Designing a nanobody against FlaF

The target is FlaF, a regulator of flagellar biosynthesis from Hyphomicrobiales bacteria. The site is a mostly helical surface where hydrophobic side chains lie among polar and charged ones.

Target sequence: MMYQFSYADILADDADDARARERQALDQAVALLQHAGERAAGSPEATKALDFTNDLWAFFIRDLAHPGNAMPDELRANLMSIGLGVMAECRRIALGESRDFASVAEICGIIRDGLN

Starting nanobody: EVQLLESGGGEVQPGGSLRLSCAASGSPLFLYAVSWYRQAPGKQREWVSTIVTFNRTNYAESVKGRFTISRDNAKNTLYLQMSSLRAEDTAVYYCARGRNPVYADDDEAAYWGQGTLVTVKP

A model of the two together, with the target as the first chain:
Amino acid sequence: MMYQFSYADILADDADDARARERQALDQAVALLQHAGERAAGSPEATKALDFTNDLWAFFIRDLAHPGNAMPDELRANLMSIGLGVMAECRRIALGESRDFASVAEICGIIRDGLN
Amino acid sequence: EVQLLESGGGEVQPGGSLRLSCAASGSPLFLYAVSWYRQAPGKQREWVSTIVTFNRTNYAESVKGRFTISRDNAKNTLYLQMSSLRAEDTAVYYCARGRNPVYADDDEAAYWGQGTLVTVKP
Repeated sequence: MMYQFSYADILADDADDARARERQALDQAVALLQHAGERAAGSPEATKALDFTNDLWAFFIRDLAHPGNAMPDELRANLMSIGLGVMAECRRIALGESRDFASVAEICGIIRDGLN
Repeated sequence: EVQLLESGGGEVQPGGSLRLSCAASGSPLFLYAVSWYRQAPGKQREWVSTIVTFNRTNYAESVKGRFTISRDNAKNTLYLQMSSLRAEDTAVYYCARGRNPVYADDDEAAYWGQGTLVTVKP
């Protein structure tokens, strides 16, 4: 089992490391959005939450679109659809057309929990 | 498997109120555009109202001001509160869910319930 233990640990660490970083980033987005939702529209907290969340999902979408991404096609398409929707809502909030920080946070939380 | 089950239909007098429910299983409704449609006898199915993930709502002109769409994410249930009911509101009411998660407000319905009958007496 030493060969399998070492090889499996390397593979598990790579996959677990990527999932863990994704979960941590989504946790941060959730926390920022929840705090922003407790503040006035246009606050510094709102700007920080929206920028972080937008940048996070833009990064996820680029990774999901890479030809080398091994995720099944349907799951990739669904996550990209979610990401585009989140980014569009962040833009609407930034423009004062929405105040729904809570729904954006809930989506991020659902995706975070699905990465387990 | 996505399953949608409507309830709350029945007979009501003109001017009356009803609340329809649509219990969902197999996926969280929160992630999708969810809608009510209706079909009166001999008529085409018509769109009534939609609520999207971000709680934006839209209504057919014929029901605006009288119907309110909402949902309870914890119960995974969609609602239609109907008030000031008219004979013209008599129909089978259907719950429908969009195909794409967190998609644009106009995503097309992909999953349907069996319907619940609302009868507004003349």

All structures and binding outcomes here come from evaluating computer-built interfaces, and none is measured. Residues are numbered sequentially along each chain, without an antibody numbering scheme.

Initially, the binder's CDR1 loop rests Phe30 and Leu31 against target Ile110. CDR2 lays Phe54 between target Gly85 and Ile107 and pairs Arg56 with target Glu89, while CDR3 covers target Ile82 with Pro101 and Val102. Each candidate is made from, and compared with, the best design so far, called the parent.

Problem: Does F54Y, in CDR2, improve binding, or is it a liability?

Solution: It's a predicted liability. Binder Phe54 sits against target Gly85, Glu89, Ser103, Val104 and Ile107, whereas the tyrosine candidate has no reliable placement. The added hydroxyl may be hard to accommodate there.

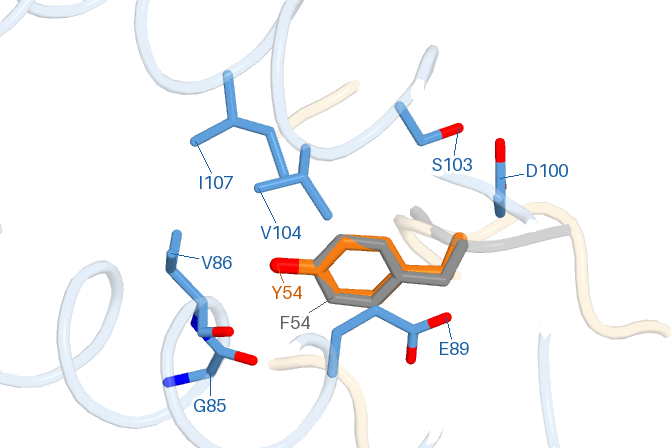
F54Y is shown near target Gly85, Glu89 and Ile107, with the old side chain gray, the new one orange and target residues blue. Here and below, any dashes link polar atoms that lie close in one sampled model; the text counts only contacts that most of the models share.

Problem: If F54H went into the binder, would the complex be more or less stable?

Solution: Less stable, by prediction. The model no longer settles on a bound arrangement. Histidine keeps a ring but is smaller and more polar, probably a poorer partner for target Val104 and Ile107.

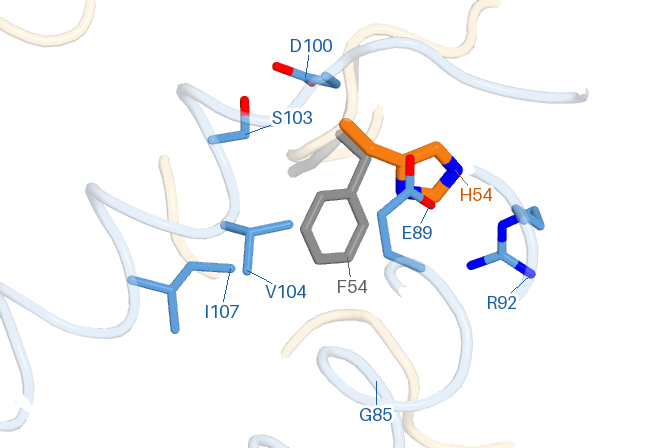
F54H is laid onto the parent's pose beside target Gly85, Val104 and Ile107.

Problem: Would you expect F54K with Y103N, in CDR3, to destabilise the complex?

Solution: Yes, it is predicted to be destabilised. The binder trades its well-packed Phe54 for a flexible, charged chain and loses Tyr103, which only grazes target Ser81. The new geometry is uncertain. Losing Phe54 seems the likelier cause, though neither substitution is tested alone.

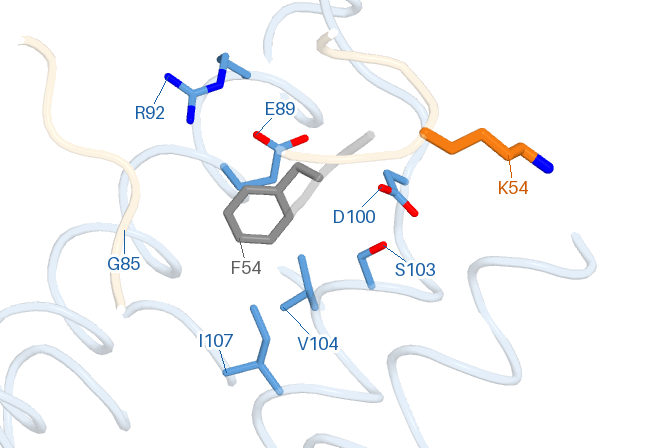
F54K is overlaid on the parent's pose near target Glu89, Val104 and Ile107.

Problem: Would you keep or drop a candidate with R56D in CDR2 and P101H in CDR3?

Solution: Drop it; predicted binding suffers. In the parent, Arg56 forms a salt bridge with target Glu89, despite lying near target Arg92. Binder Pro101 rests on target Asn78 and Ile82, with a backbone hydrogen bond to Ser81. The candidate cannot be placed reliably, and either the charge reversal or the loss of proline's rigidity could be responsible.

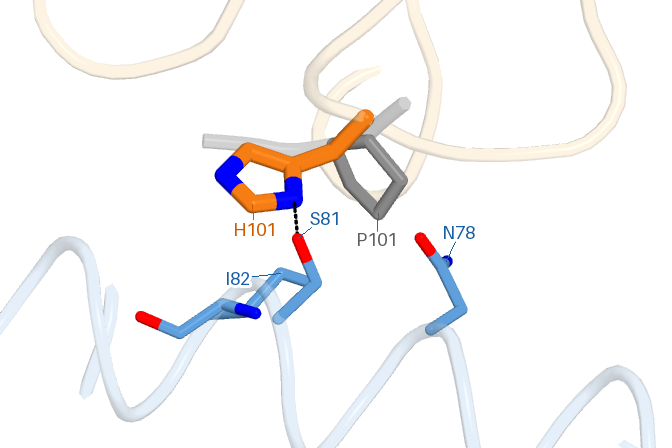
P101H is shown with target Asn78, Ser81 and Ile82.

Problem: Is V102T, in CDR3, an improvement or a liability?

Solution: It improves predicted binding, and this candidate becomes the parent. Binder Val102 lies against target Ile82, Gly85 and Ile107, while the similarly shaped but polar threonine only brushes Ser81. The whole binder shifts: its Pro28 reaches target Phe5, its Phe30 trades target Ser103 and Glu106 for Ile82 and Ile111, and its Thr53 leaves target Ile107. The gain may come from this more hydrophobic seating of CDR1.

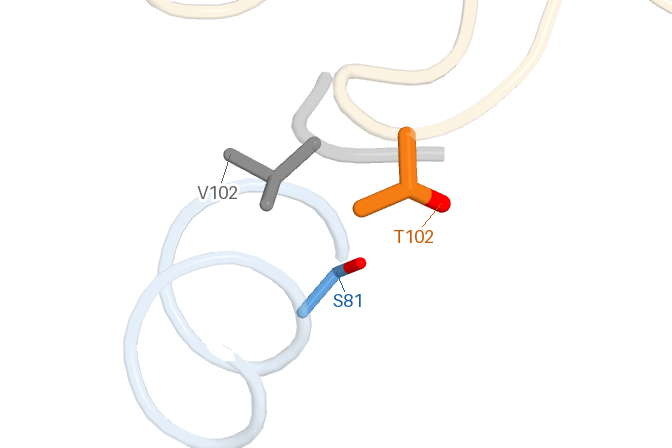
V102T appears beside target Ser81, with the old binder laid onto the new pose.

Problem: With N100E in CDR3, would the complex be more or less stable?

Solution: Much less stable, the model predicts. Binder Asn100 makes only glancing contact with target Asn78, and the glutamate candidate has no dependable pose. So slight a contact doesn't explain the drop, although a negative charge may be unwelcome here.

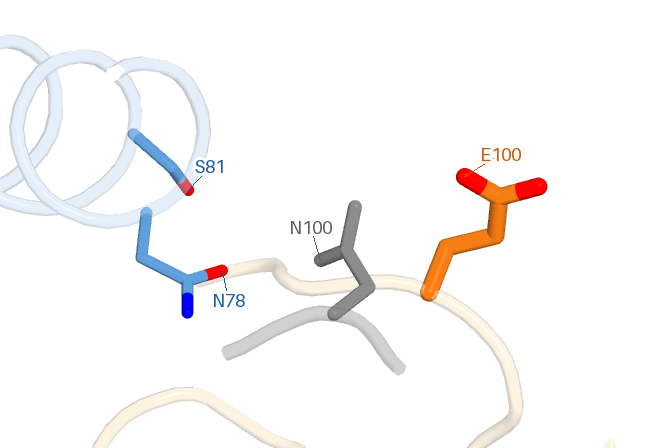
N100E is shown near target Asn78 and Ser81.

Problem: Would you expect L31Y in CDR1 and T53I in CDR2 to destabilise the complex?

Solution: Yes, computed stability falls. Binder Leu31 contacts target Leu79 and makes a backbone hydrogen bond to Asn78, whereas Tyr31 leans on target Ile82. Binder position 53 goes from skimming target Ile82 to packing against Ile107. The pose shifts, adding hydrogen bonds to target Glu106 and Ser81 but losing contacts with Tyr3, Phe5 and Asn78. The new contacts apparently fail to repay those lost.

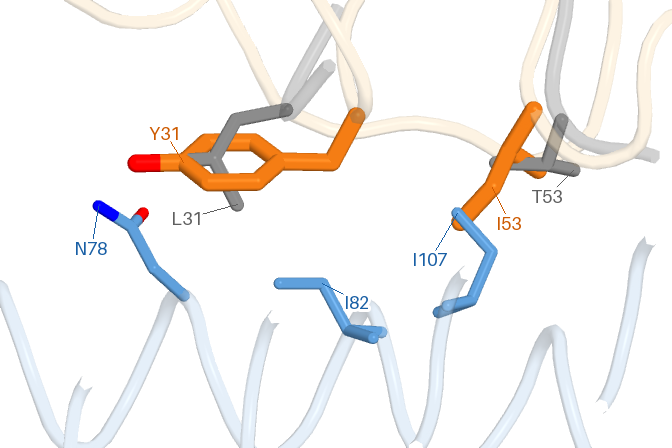
L31Y and T53I appear with target Asn78, Ile82 and Ile107, the old binder laid onto the new pose.

Problem: Would you keep or drop P28K in CDR1 combined with R99K in CDR3?

Solution: Drop it; binding is expected to weaken. Binder Pro28 nestles against target Tyr3 and Phe5, but Lys28 finds no lasting partner. Binder Arg99 has a backbone hydrogen bond to target Asn78, while Lys99 merely grazes target Glu74 and Asn78. Binder Asn76 also loses target Tyr3. Both positions give something up, so either could matter.

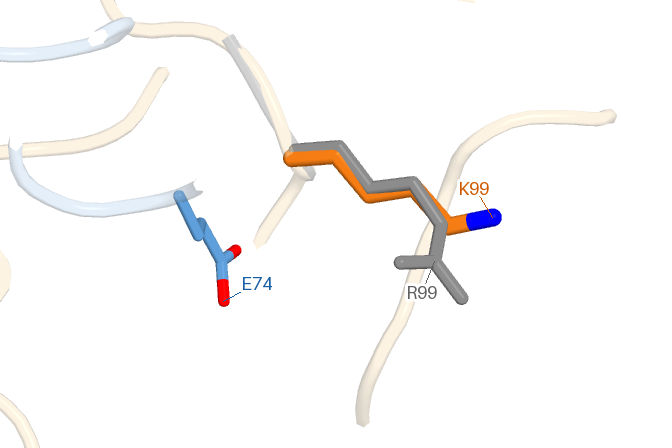
R99K is shown beside target Glu74.

Problem: Does P28V with F54M improve binding, or is the pair a liability?

Solution: It's a large liability in the prediction. Binder Pro28 meets target Tyr3 and Phe5, and Phe54 fills its original niche, now including target Val86. Without them, no convincing complex emerges. Methionine is hydrophobic but may be a poor stand-in for a flat ring, though its effect cannot be separated from valine's.

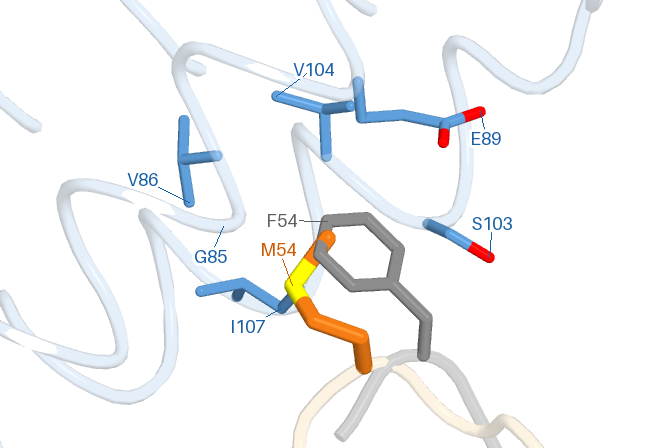
F54M is shown among target Gly85, Val86, Val104 and Ile107.

Problem: If F30E went into CDR1, would the complex be more or less stable?

Solution: Less stable, as modelled. Binder Phe30 lies among target Ile82, Ile107, Ile110 and Ile111. The glutamate candidate's placement is uncertain, plausibly because burying a charge among isoleucines is costly.

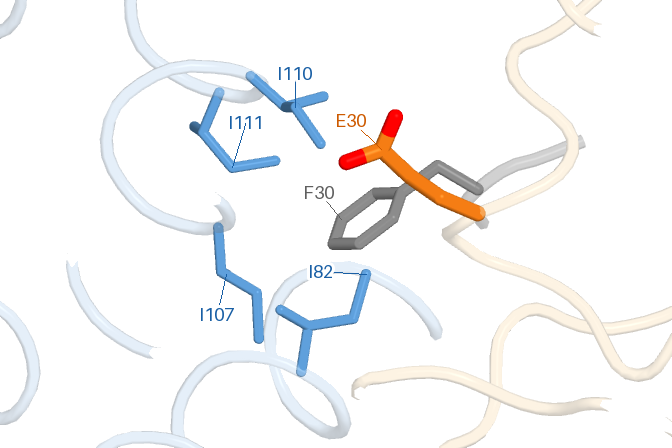
F30E is laid onto the parent's pose among target Ile82, Ile107, Ile110 and Ile111.

Problem: Would you expect F54Y to destabilise the complex now that the parent carries Thr102?

Solution: Yes, and the predicted loss is large. Binder Phe54's packing around target Gly85, Val86, Val104 and Ile107 gives way to an unresolved interface. The hydroxyl seems to suit this pose no better than the earlier one.

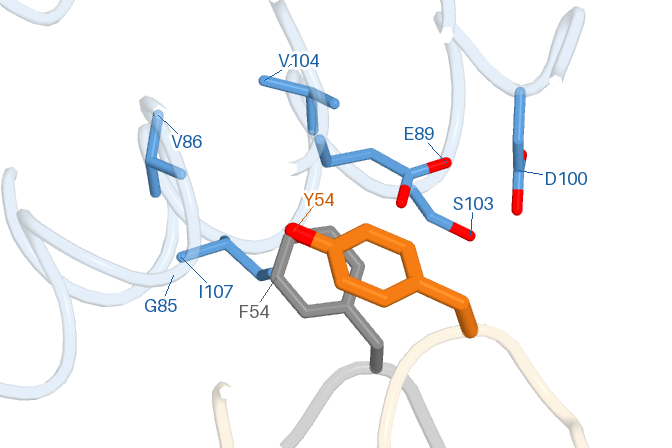
F54Y is shown with target Gly85, Val86, Glu89 and Ile107.

Problem: Would you keep the T102S candidate or drop it?

Solution: Drop it; computed binding suffers greatly. Binder Thr102 only brushes target Ser81, yet removing its methyl group leaves no trustworthy pose. The contacts don't account for this, though a branched side chain might help shape CDR3.

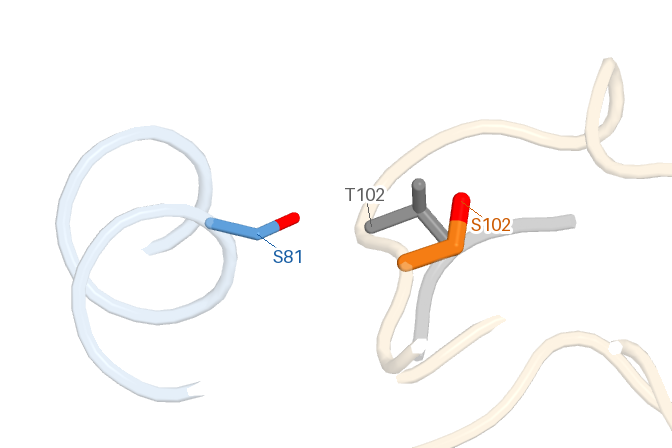
T102S is shown beside target Ser81.

Problem: Does P101Y help binding or hinder it?

Solution: It is predicted to hinder it severely. Binder Pro101 fits against target Asn78, Ser81 and Ile82, and the tyrosine candidate cannot be positioned with confidence. A compact ring that restrains the backbone probably suits this spot better than a bulky aromatic group.

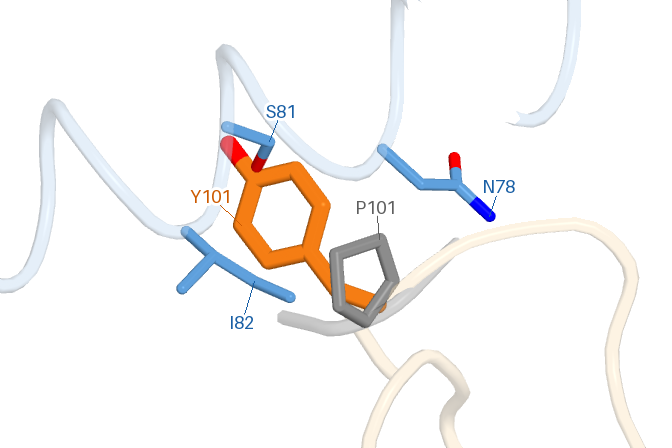
P101Y is overlaid on the parent's pose by target Asn78, Ser81 and Ile82.

Problem: If F30Y and F54V went in together, would the complex be more or less stable?

Solution: Far less stable, by prediction, with no clear bound arrangement. F30Y brings a hydroxyl to the target's isoleucine cluster, while F54V leaves less side chain to span target Gly85, Val104 and Ile107. Either could spoil the hydrophobic fit.

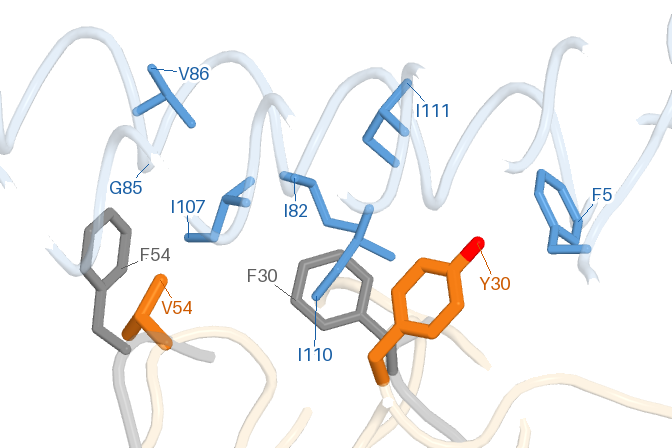
F30Y and F54V are laid onto the parent's pose near target Ile82, Gly85, Ile107 and Ile110.

Problem: Would you expect F30I with T102N to destabilise the complex?

Solution: No, it is predicted to be stabilised, and both substitutions pass into the new parent. Binder Phe30 contacts target Ile82, Ile107, Ile110 and Ile111, whereas Ile30 meets target Ser103, Glu106 and Ile107. Binder Asn102 loses threonine's light touch on target Ser81.

The pose shifts again. Binder Pro28 moves from target Phe5 to Ile110, which binder Asn73 leaves, and binder Leu31 exchanges its hydrogen bond to target Asn78 for packing against Ile82 and Ile107. Neighbours thus seem to take over the ring's hydrophobic work, but neither substitution can be credited alone.

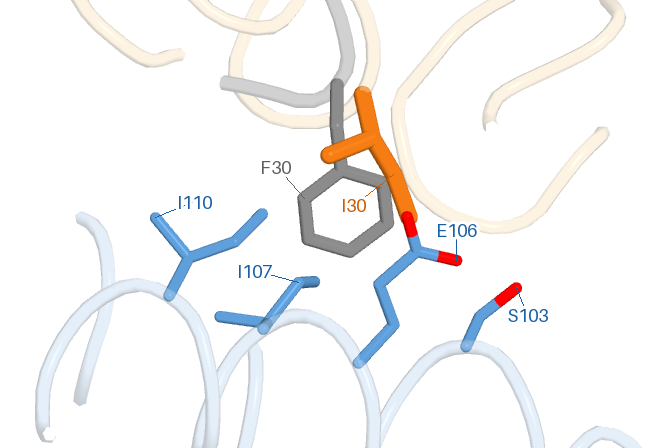
F30I appears with target Ser103, Glu106, Ile107 and Ile110, the old binder laid onto the new pose.

Problem: Would you keep the N102V candidate or drop it?

Solution: Keep it; modelled binding improves, making it the parent. Binder Asn102 has no persistent contact, while Val102 lightly touches target Ser81, and binder Asn55 gains a hydrogen bond to target Ser103. The benefit may be indirect, through loop shape. Since threonine outranks valine in the starting design, the preference here probably depends on context.

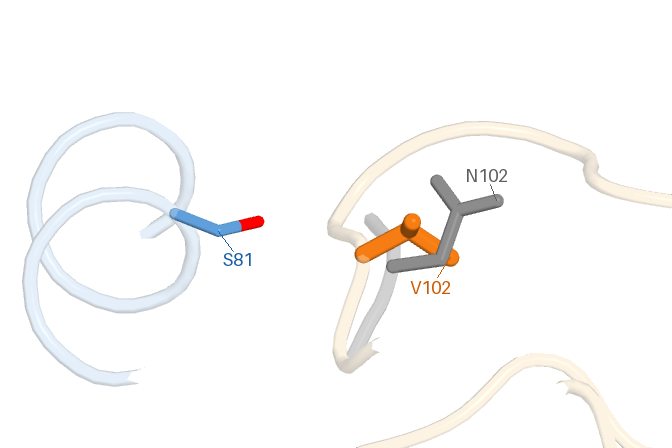
N102V is shown beside target Ser81.

Problem: Do N58D in CDR2 and N100V in CDR3 improve binding, or are they a liability?

Solution: They improve predicted binding, and both are carried forward. Binder position 58 has no consistent target contact before or after. Binder Val100 just reaches target Ser81, where Asn100 has no steady partner, and binder Tyr103 now packs against that serine too. CDR3 may be better seated, but each substitution's share is unknown.

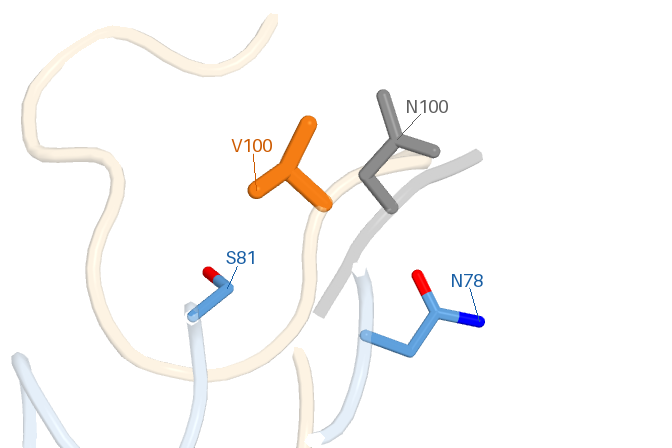
N100V is shown near target Asn78 and Ser81.

Problem: If Y103W went into CDR3, would the complex be more or less stable?

Solution: Less stable in the model, so the parent stays. Binder Tyr103 lies along target Ser81, Leu84 and Gly85. Tryptophan keeps the leucine and glycine contacts but loses the serine, suggesting that its larger ring fits this helix less well.

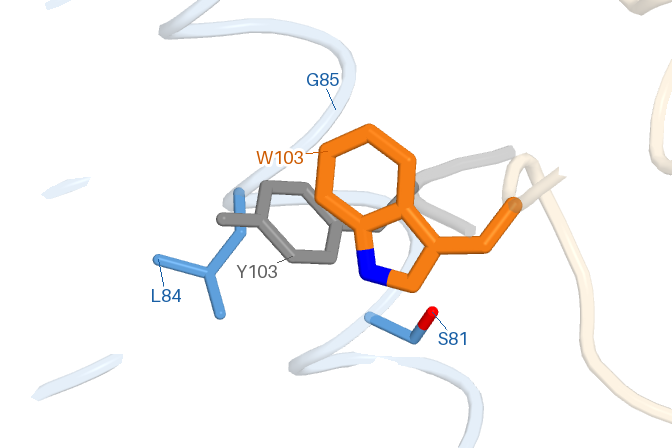
Y103W is shown against target Ser81, Leu84 and Gly85.

The best design overall differs from the start by F30I, N58D and N100V, with position 102 back at valine. Its predicted binding is far better than the start's, and its interface is modelled with confidence.

Final nanobody: EVQLLESGGGEVQPGGSLRLSCAASGSPLILYAVSWYRQAPGKQREWVSTIVTFNRTDYAESVKGRFTISRDNAKNTLYLQMSSLRAEDTAVYYCARGRVPVYADDDEAAYWGQGTLVTVKP

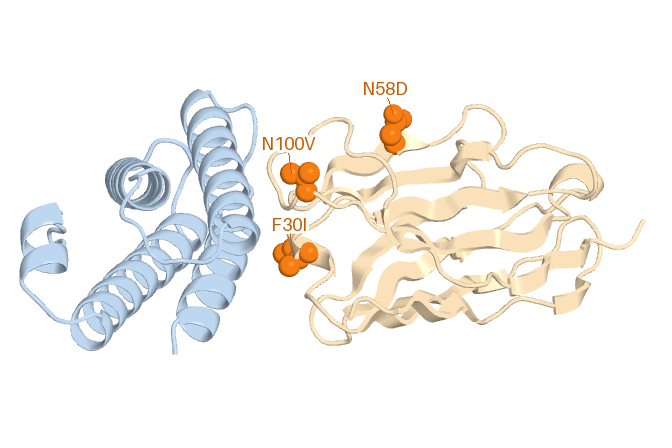
The final complex shows the target in pale blue and the binder in pale orange, with the side chains changed by F30I, N58D and N100V as orange spheres.

The predictions favor a binder that covers FlaF's hydrophobic surface with closely fitting nonpolar side chains. The clearest preference is for phenylalanine at binder position 54, over target Gly85, Val104 and Ile107. Beside it, binder Leu31 and Thr53 meet target Ile107, Pro28 meets target Ile110, and Ile30 meets target Glu106. In CDR3, the favored arrangement places rigid Pro101, branched Val102 and aromatic Tyr103 along the target helix from Asn78 to Gly85, with an uncharged residue at binder position 100.

Polar contacts complete the best model: binder Arg56 forms a salt bridge with target Glu89, binder Asn55 hydrogen-bonds to target Asp100 and Ser103, and the binder's framework Asn73 hydrogen-bonds to target Glu106.

On the binder, the predictions argue against polar rings at 54, glutamate at 30 or 100, serine at 102, and larger rings at 101 or 103. Replacing Pro28 or reversing the charge of Arg56 also looks unfavorable, although that evidence comes only from paired substitutions.